The target was a HicB-like antitoxin domain-containing protein from Burkholderiales.

Target sequence: MDIPIVIFKDEGSVYGVSVPDIQGVHSWGDTVEDALKNVKEAITCHIETLVELGEPVEIGQSKIGDLQADPQYVGGIWALVMIDLDQRDSNP

Starting antibody Fv, with heavy (HC) and light (LC) chains each numbered sequentially: VH: QVQLVQSGAEVKKPGSSVKVSCKASGYSFDDKIISWVRQAPGQGLEWMGRIDPDDGDTNYAQKFQGRVTITADKSTSTAYMELSSLRSEDTAVYYCARQAASSDRDVLIDYWGQGTTVTVSS VL: QSVLTQPPSASGTPGQRVTISCSGSSSNIRFTQVNWYQQLPGTAPKLLIYDDVNRLRGVPDRFSGSKSGTSASLAISGLQSEDEADYYCAAFDYSLNAGVFGGGIKLTVL

The predicted pose of the binder on its target:
């Protein structure tokens, strides 16, 4: 599935990545390419952590156009990342 | 059930070293990062470092770099923290801690050992 | 001192709402996950809130986490006497390449 992500760079910082549709997923990289690679890994690790903790895996289905209106994401660069989800977790 | 069982309390002289053990059970030891966190009397938690038991990769807080060594023995499912050149301010409870995820870019601890009191006095 | 700043103490009476802050930077809180730990007297810490906002299973719903920019907060509504404990925020700091804990806050229930 394709998941919206937003990339930020503050002055003097790395490229930070947020994932609006998956709460608590953050990543970063020294380059945009690294940040994109690292966020895919961060999403995968986050889902594995939820499964291990016995928590539901909940992923929003927001549209980038709606997310861009949110003040917290102003100035970000948007992308879609493809994540292959394992649905073997039957956690009620 | 996941357990982290630490070695017993230690009393040490300044200048010596201490090695605390942490035996893990109830999960695949190689699959989870082990962190070490200490707490001086009346003080807060202080992250010391961590090890990935799968490949032995370590990372230490700058404050402890050069004095701390964290190791893991896969065959006994045991992690170790050794702190050298002990000083009175190293008196603390030392915790081993399991991270819930395999990522070394997080501080998400789901299980703590019972703590090991190390007292440094002359 | 830690790169994550918490006030040293807070207090409240039963039934009140208390907010516990954690101030960091773009090197940590802004771009990494914030986790919260509760430490009851004489015990090891325990995980309370993970990944900025998520309550661990079994944690009462009066506990909630939030994050805005370089700051994170833990809120406790309907304060109870058993909530008297020390509370720590924690995050990874990519500039230090290390985990960091806030200095901790002692919550007293009056």
């Amino acid at each position: 599935m394709d998941i919206p992500i937003v990339i930020f760079k503050d002055e003097g910082s790395v490229y930070g990545v947020s994932v609006p549709d998956i709460q608590g997923v953050h990543s970063w990289g020294d380059t945009v390419e690294d940040a994109l690679k690292n966020v895919k890994e961060a999403i995968t690790c986050h889902i594995e952590t939820l499964v291990e903790l016995g928590e539901p895996v909940e992923i929003g289905q927001s549209k980038i156009g709606d997310l861009q209106a949110d003040p917290q994401y102003v100035g970000g660069i948007w992308a879609l990342v493809m994540i292959d989800l394992d649905q073997r977790d039957s956690n009620p | 059930q996941v357990q982290l069982v630490q070695s017993g309390a230690e009393v040490k002289k300044p200048g010596s070293s201490v090695k605390v053990s942490c035996k893990a059970s109830g999960y695949s030891f190689d699959d989870k990062i082990i962190s070490w966190v200490r707490q001086a009397p009346g003080q807060g938690l202080e992250w010391m470092g961590r090890i990935d038991p799968d490949d032995g990769d370590t990372n230490y807080a700058q404050k402890f770099q050069g004095r701390v060594t964290i190791t893991a023995d896969k065959s006994t499912s045991t992690a170790y923290m050794e702190l050298s050149s002990l000083r009175s301010e190293d008196t603390a409870v030392y915790y081993c801690a399991r991270q819930a995820a395999s990522s070394d870019r997080d501080v998400l601890i789901d299980y703590w050992g019972q703590g090991t009191t190390v007292t440094v006095s002359s | 001192q830690s790169v994550l700043t918490q006030p040293p103490s807070a207090s409240g009476t039963p039934g009140q709402r208390v907010t516990i802050s954690c101030s960091g930077s773009s090197s940590n809180i802004r771009f990494t996950q914030v986790n919260w730990y509760q430490q009851l007297p004489g015990t090891a810490p325990k995980l309370l809130i993970y990944d900025d906002v998520n309550r661990l299973r079994g944690v009462p719903d009066r506990f909630s986490g939030s994050k805005s920019g370089t700051s994170a907060s833990l809120a406790i509504s309907g304060l109870q006497s058993e909530d008297e404990a020390d509370y720590y925020c924690a995050a990874f700091d990519y500039s230090l390449n290390a985990g960091v804990f806030g200095g901790g806050i002692k919550l007293t229930v009056l």

All structures and binding outcomes here were predictions, with no experimental measurements behind them.

Judged against the starting baseline, the LC D52Y mutant's predicted hold on the target was looser. In CDR-L2, Asp52 had hydrogen-bonded to target His26, whereas tyrosine only lay against His26 and Gly24. LC Gln33 also lost its packing on that histidine, suggesting that the ring disturbed a polar cluster.

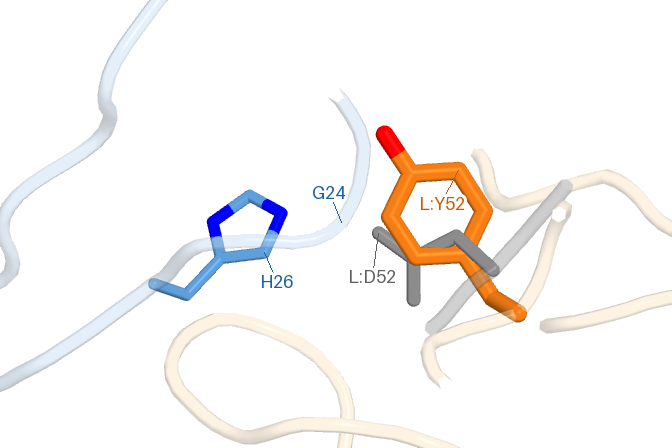
LC D52Y, with the old side chain in gray, the new one in orange, and target Gly24 and His26 in blue. Dashes in these pictures mark polar contacts in a single prediction; the text goes by what most predictions agree on, which may be fewer bonds.

With HC S103Y in CDR-H3, the modelled hold was essentially unchanged. Serine had grazed target Cys45, and tyrosine reached across Glu41, Ala42 and Cys45. The wider contact brought no evident benefit, and serine stayed.

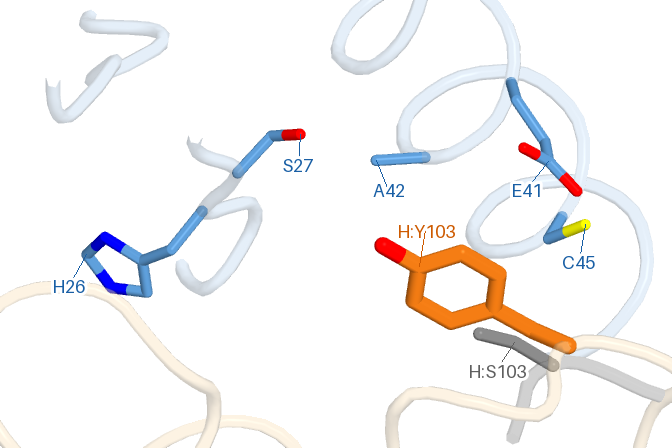
HC S103Y beside target Glu41, Ala42 and Cys45.

After LC T32N in CDR-L1, the computed affinity was about the same. Threonine had brushed target His26 and Trp28, and asparagine hydrogen-bonded to Trp28. However, the salt bridge from LC Arg30 to target Asp10 disappeared, perhaps cancelling the gain. The baseline kept threonine.

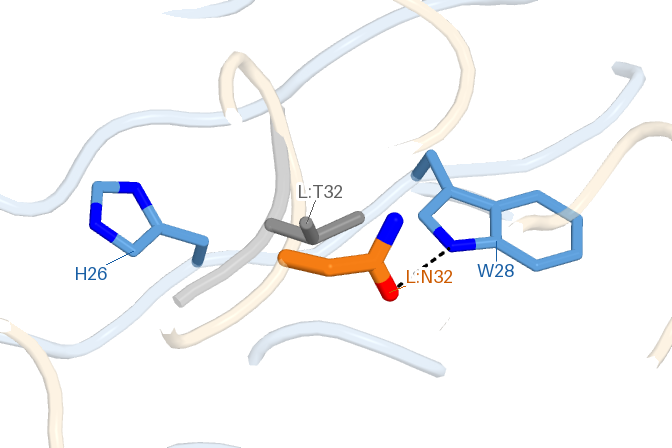
LC T32N beside target His26 and Trp28.

For HC R98S, binding was expected to stay level with the baseline. This CDR-H3 arginine had formed a salt bridge with target Glu52, while serine made no lasting contact. The bridge seemed dispensable, possibly because HC Lys32 also paired with that glutamate. The mutation was not kept.

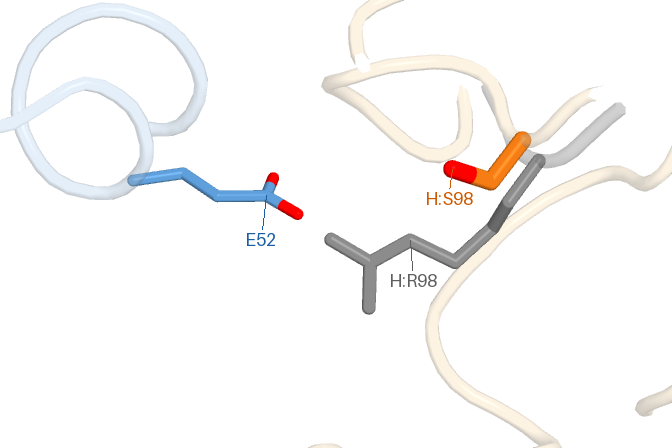
HC R98S with target Glu52.

With LC T32I, the modelled binder appeared to bind less tightly. Like threonine, isoleucine only skimmed target His26 and Trp28, and LC Tyr94 even gained a hydrogen bond to target Ser13. The contacts did not explain the decline.

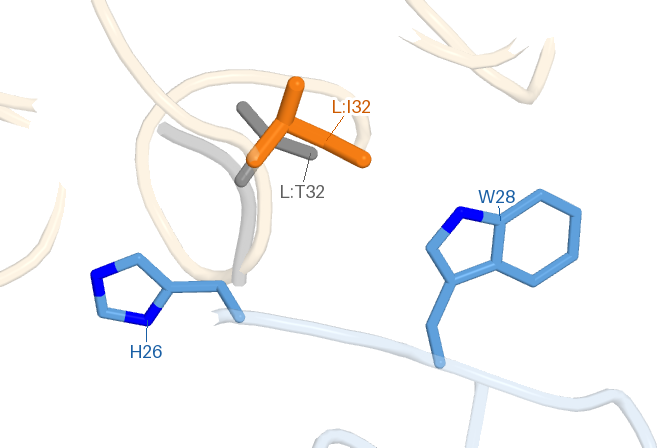
LC T32I near target His26 and Trp28.

Compared with the baseline, the HC R105Y mutant had a firmer predicted hold. Arginine in CDR-H3 had rested on target Trp28 and hydrogen-bonded to its backbone. Tyrosine kept only the packing, while HC Ser102 settled against target Cys45. An aromatic ring plausibly suited the indole better than a flexible, charged chain. This mutant became the baseline.

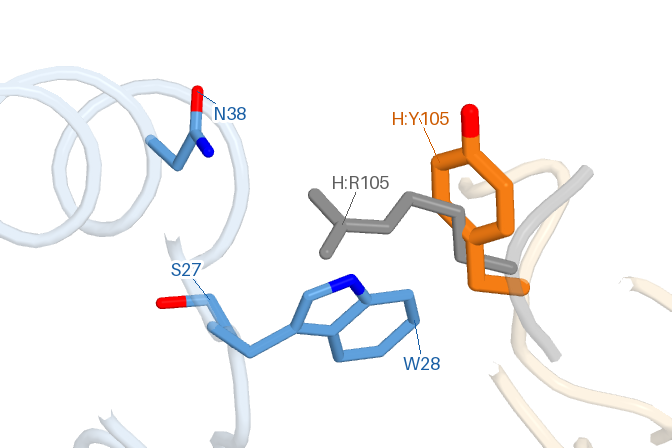
HC R105Y with target Ser27, Trp28 and Asn38.

With LC F31Y in CDR-L1, the computed hold loosened. Phenylalanine had packed against target Phe8 and Gly16. Tyrosine kept Gly16 but exchanged Phe8 for Asp10, to which it hydrogen-bonded, and HC Ser102 lost contacts with target Cys45 and Glu48. The new polar bond apparently did not repay these losses.

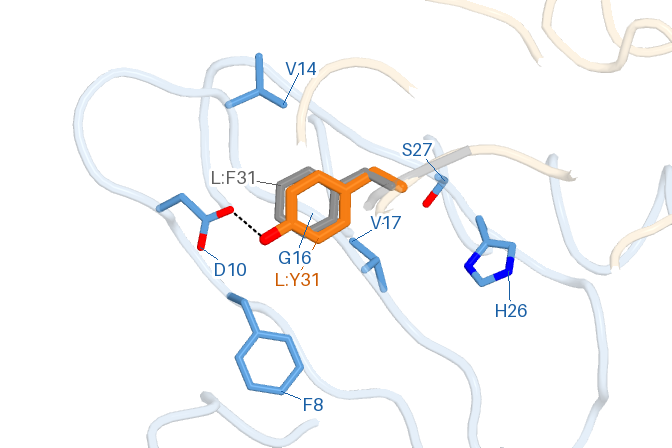
LC F31Y among target Phe8, Asp10 and Gly16.

After LC R30H, the predicted affinity was far lower. The CDR-L1 arginine's salt bridge to target Asp10 vanished, leaving histidine in glancing contact with target His26. Shorter and mostly neutral, histidine was probably a poor partner for the carboxylate.

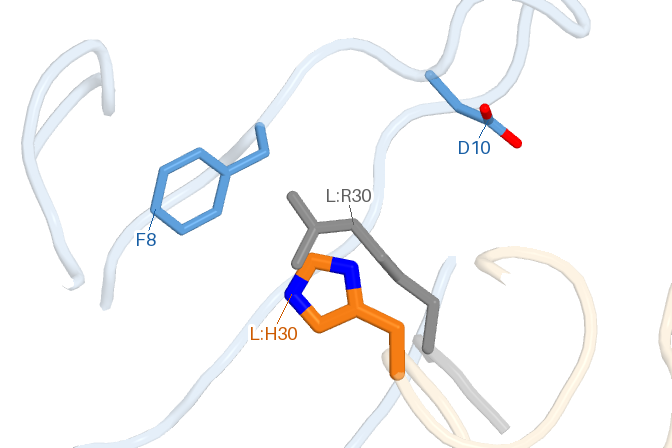
LC R30H with target Phe8 and Asp10.

For LC R30D, binding was expected to fall sharply relative to the baseline. The mutant could not be placed reliably on the target, so its contacts were unknown. Putting an acid where arginine had paired with target Asp10 may have turned attraction into repulsion.

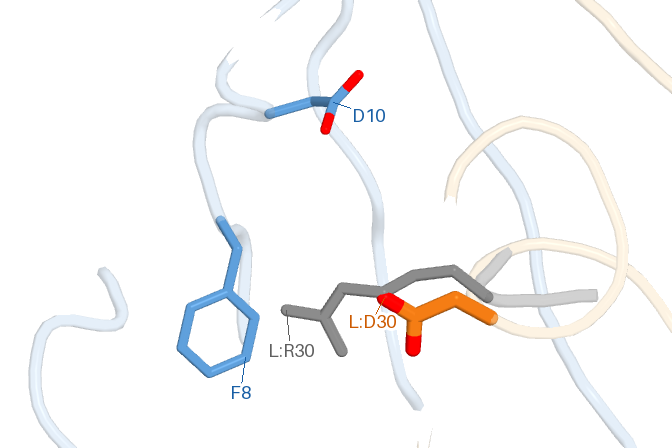
LC R30D with target Phe8 and Asp10.

With LC R30N, the binder appeared in the model to bind much less tightly. Asparagine gave up the bridge to target Asp10 and scarcely reached His26, while LC Phe31 slipped off target Phe8. Together, the substitutions here suggested a need for arginine's positive charge, its reach, or both.

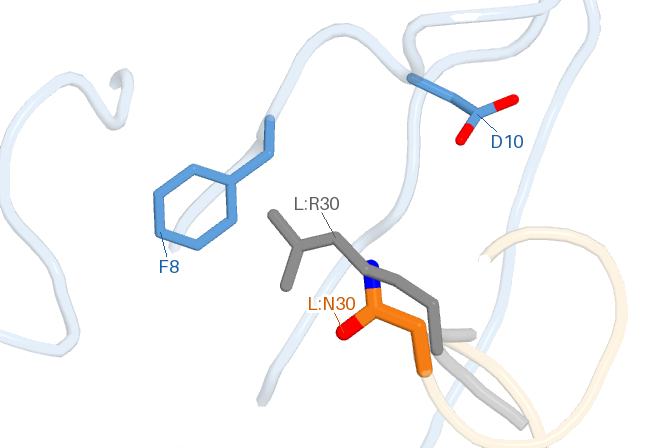
LC R30N with target Phe8 and Asp10.

Against the baseline, the HC Y105P mutant's predicted hold was far looser. Tyrosine had lain against target Trp28, but no dependable bound arrangement emerged with proline. Removing the aromatic ring and constraining the CDR-H3 backbone could each have contributed.

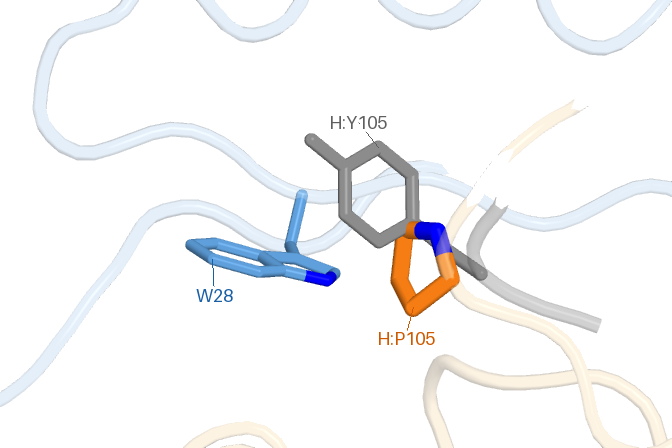
HC Y105P with target Trp28.

With HC A100S in CDR-H3, the modelled grip loosened. Alanine had packed against target Leu53, whereas serine only brushed Leu53 and Glu52. HC Lys32 lost its packing on that glutamate, and HC Arg98 its salt bridge. A hydroxyl probably fitted poorly beside the nonpolar leucine.

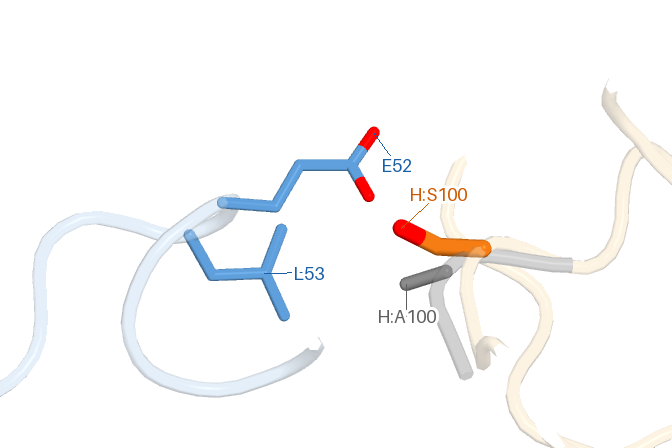
HC A100S beside target Glu52 and Leu53.

After LC N54Y in CDR-L2, the computed affinity was much higher. Asparagine had hardly reached target Gln23. Tyrosine hydrogen-bonded to its backbone and nestled against Gln23, His46, Leu50 and Glu55. The large ring seemed to fill unused space while adding a polar anchor, outweighing some lost HC packing. The mutation joined HC R105Y in the baseline.

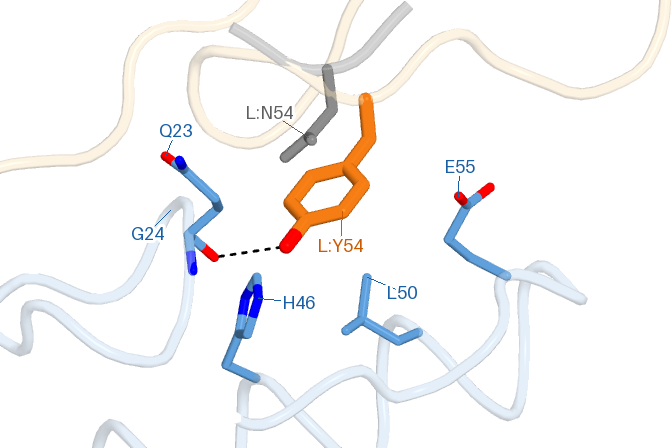
LC N54Y among target Gln23, His46, Leu50 and Glu55.

For LC Y94I in CDR-L3, binding was expected to increase relative to the baseline. Isoleucine contacted target Val14 and Trp28, as tyrosine had, while HC Leu108 gained packing on target Leu53 and LC Ser26 on target Asp10. The compact hydrophobic side chain may have let the Fv seat more closely. It was carried forward.

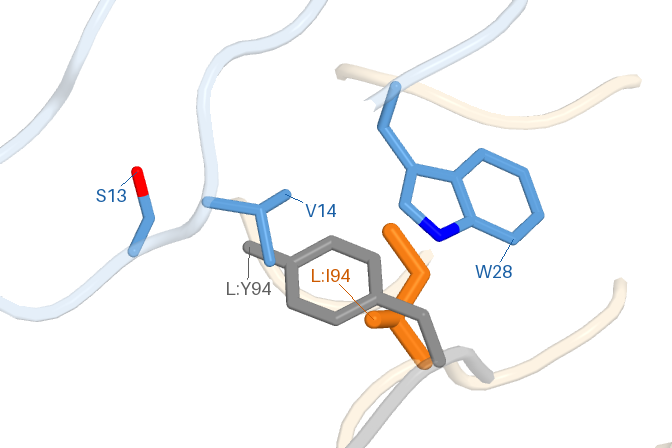
LC Y94I near target Ser13, Val14 and Trp28.

With HC S102L in CDR-H3, the modelled binder appeared to bind about as tightly as before. Leucine packed against target Cys45 and Glu48, which serine had only grazed. Any benefit may have been offset by placing a nonpolar group next to a carboxylate. Serine was retained.

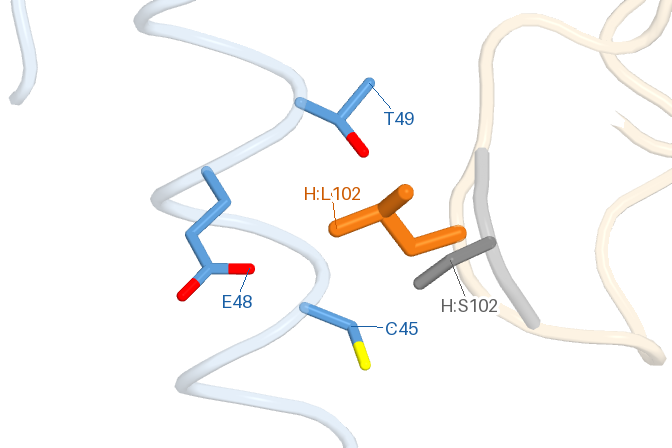
HC S102L beside target Cys45, Glu48 and Thr49.

The best design overall carried HC R105Y and LC N54Y/Y94I. It was predicted to bind far better than the start, through a confidently modelled interface.

Final sequence: VH: QVQLVQSGAEVKKPGSSVKVSCKASGYSFDDKIISWVRQAPGQGLEWMGRIDPDDGDTNYAQKFQGRVTITADKSTSTAYMELSSLRSEDTAVYYCARQAASSDYDVLIDYWGQGTTVTVSS VL: QSVLTQPPSASGTPGQRVTISCSGSSSNIRFTQVNWYQQLPGTAPKLLIYDDVYRLRGVPDRFSGSKSGTSASLAISGLQSEDEADYYCAAFDISLNAGVFGGGIKLTVL

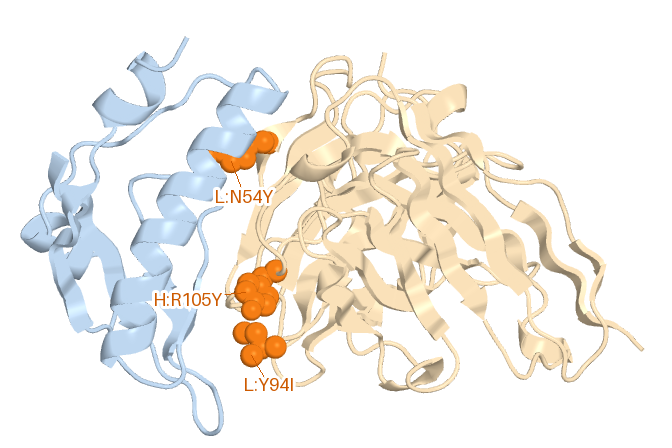
The final complex, with the target pale blue, the binder pale orange and the side chains that differ from the start as orange spheres.

The predictions favored arginine at LC 30 opposite target Asp10, and tyrosine at LC 54 spanning target Gln23, His46, Leu50 and Glu55. Around target Trp28, they preferred an aromatic ring at HC 105 and a compact hydrophobic residue at LC 94. They also favored phenylalanine at LC 31 against target Phe8, alanine at HC 100 against target Leu53, and a hydrogen-bonding aspartate at LC 52 facing target His26.

They disfavored replacing LC Arg30, adding hydroxyls at LC 31 or HC 100, and placing tyrosine at LC 52, isoleucine at LC 32 or proline at HC 105. Larger side chains at HC 102 or 103 covered more of the target near Cys45 without improving predicted binding.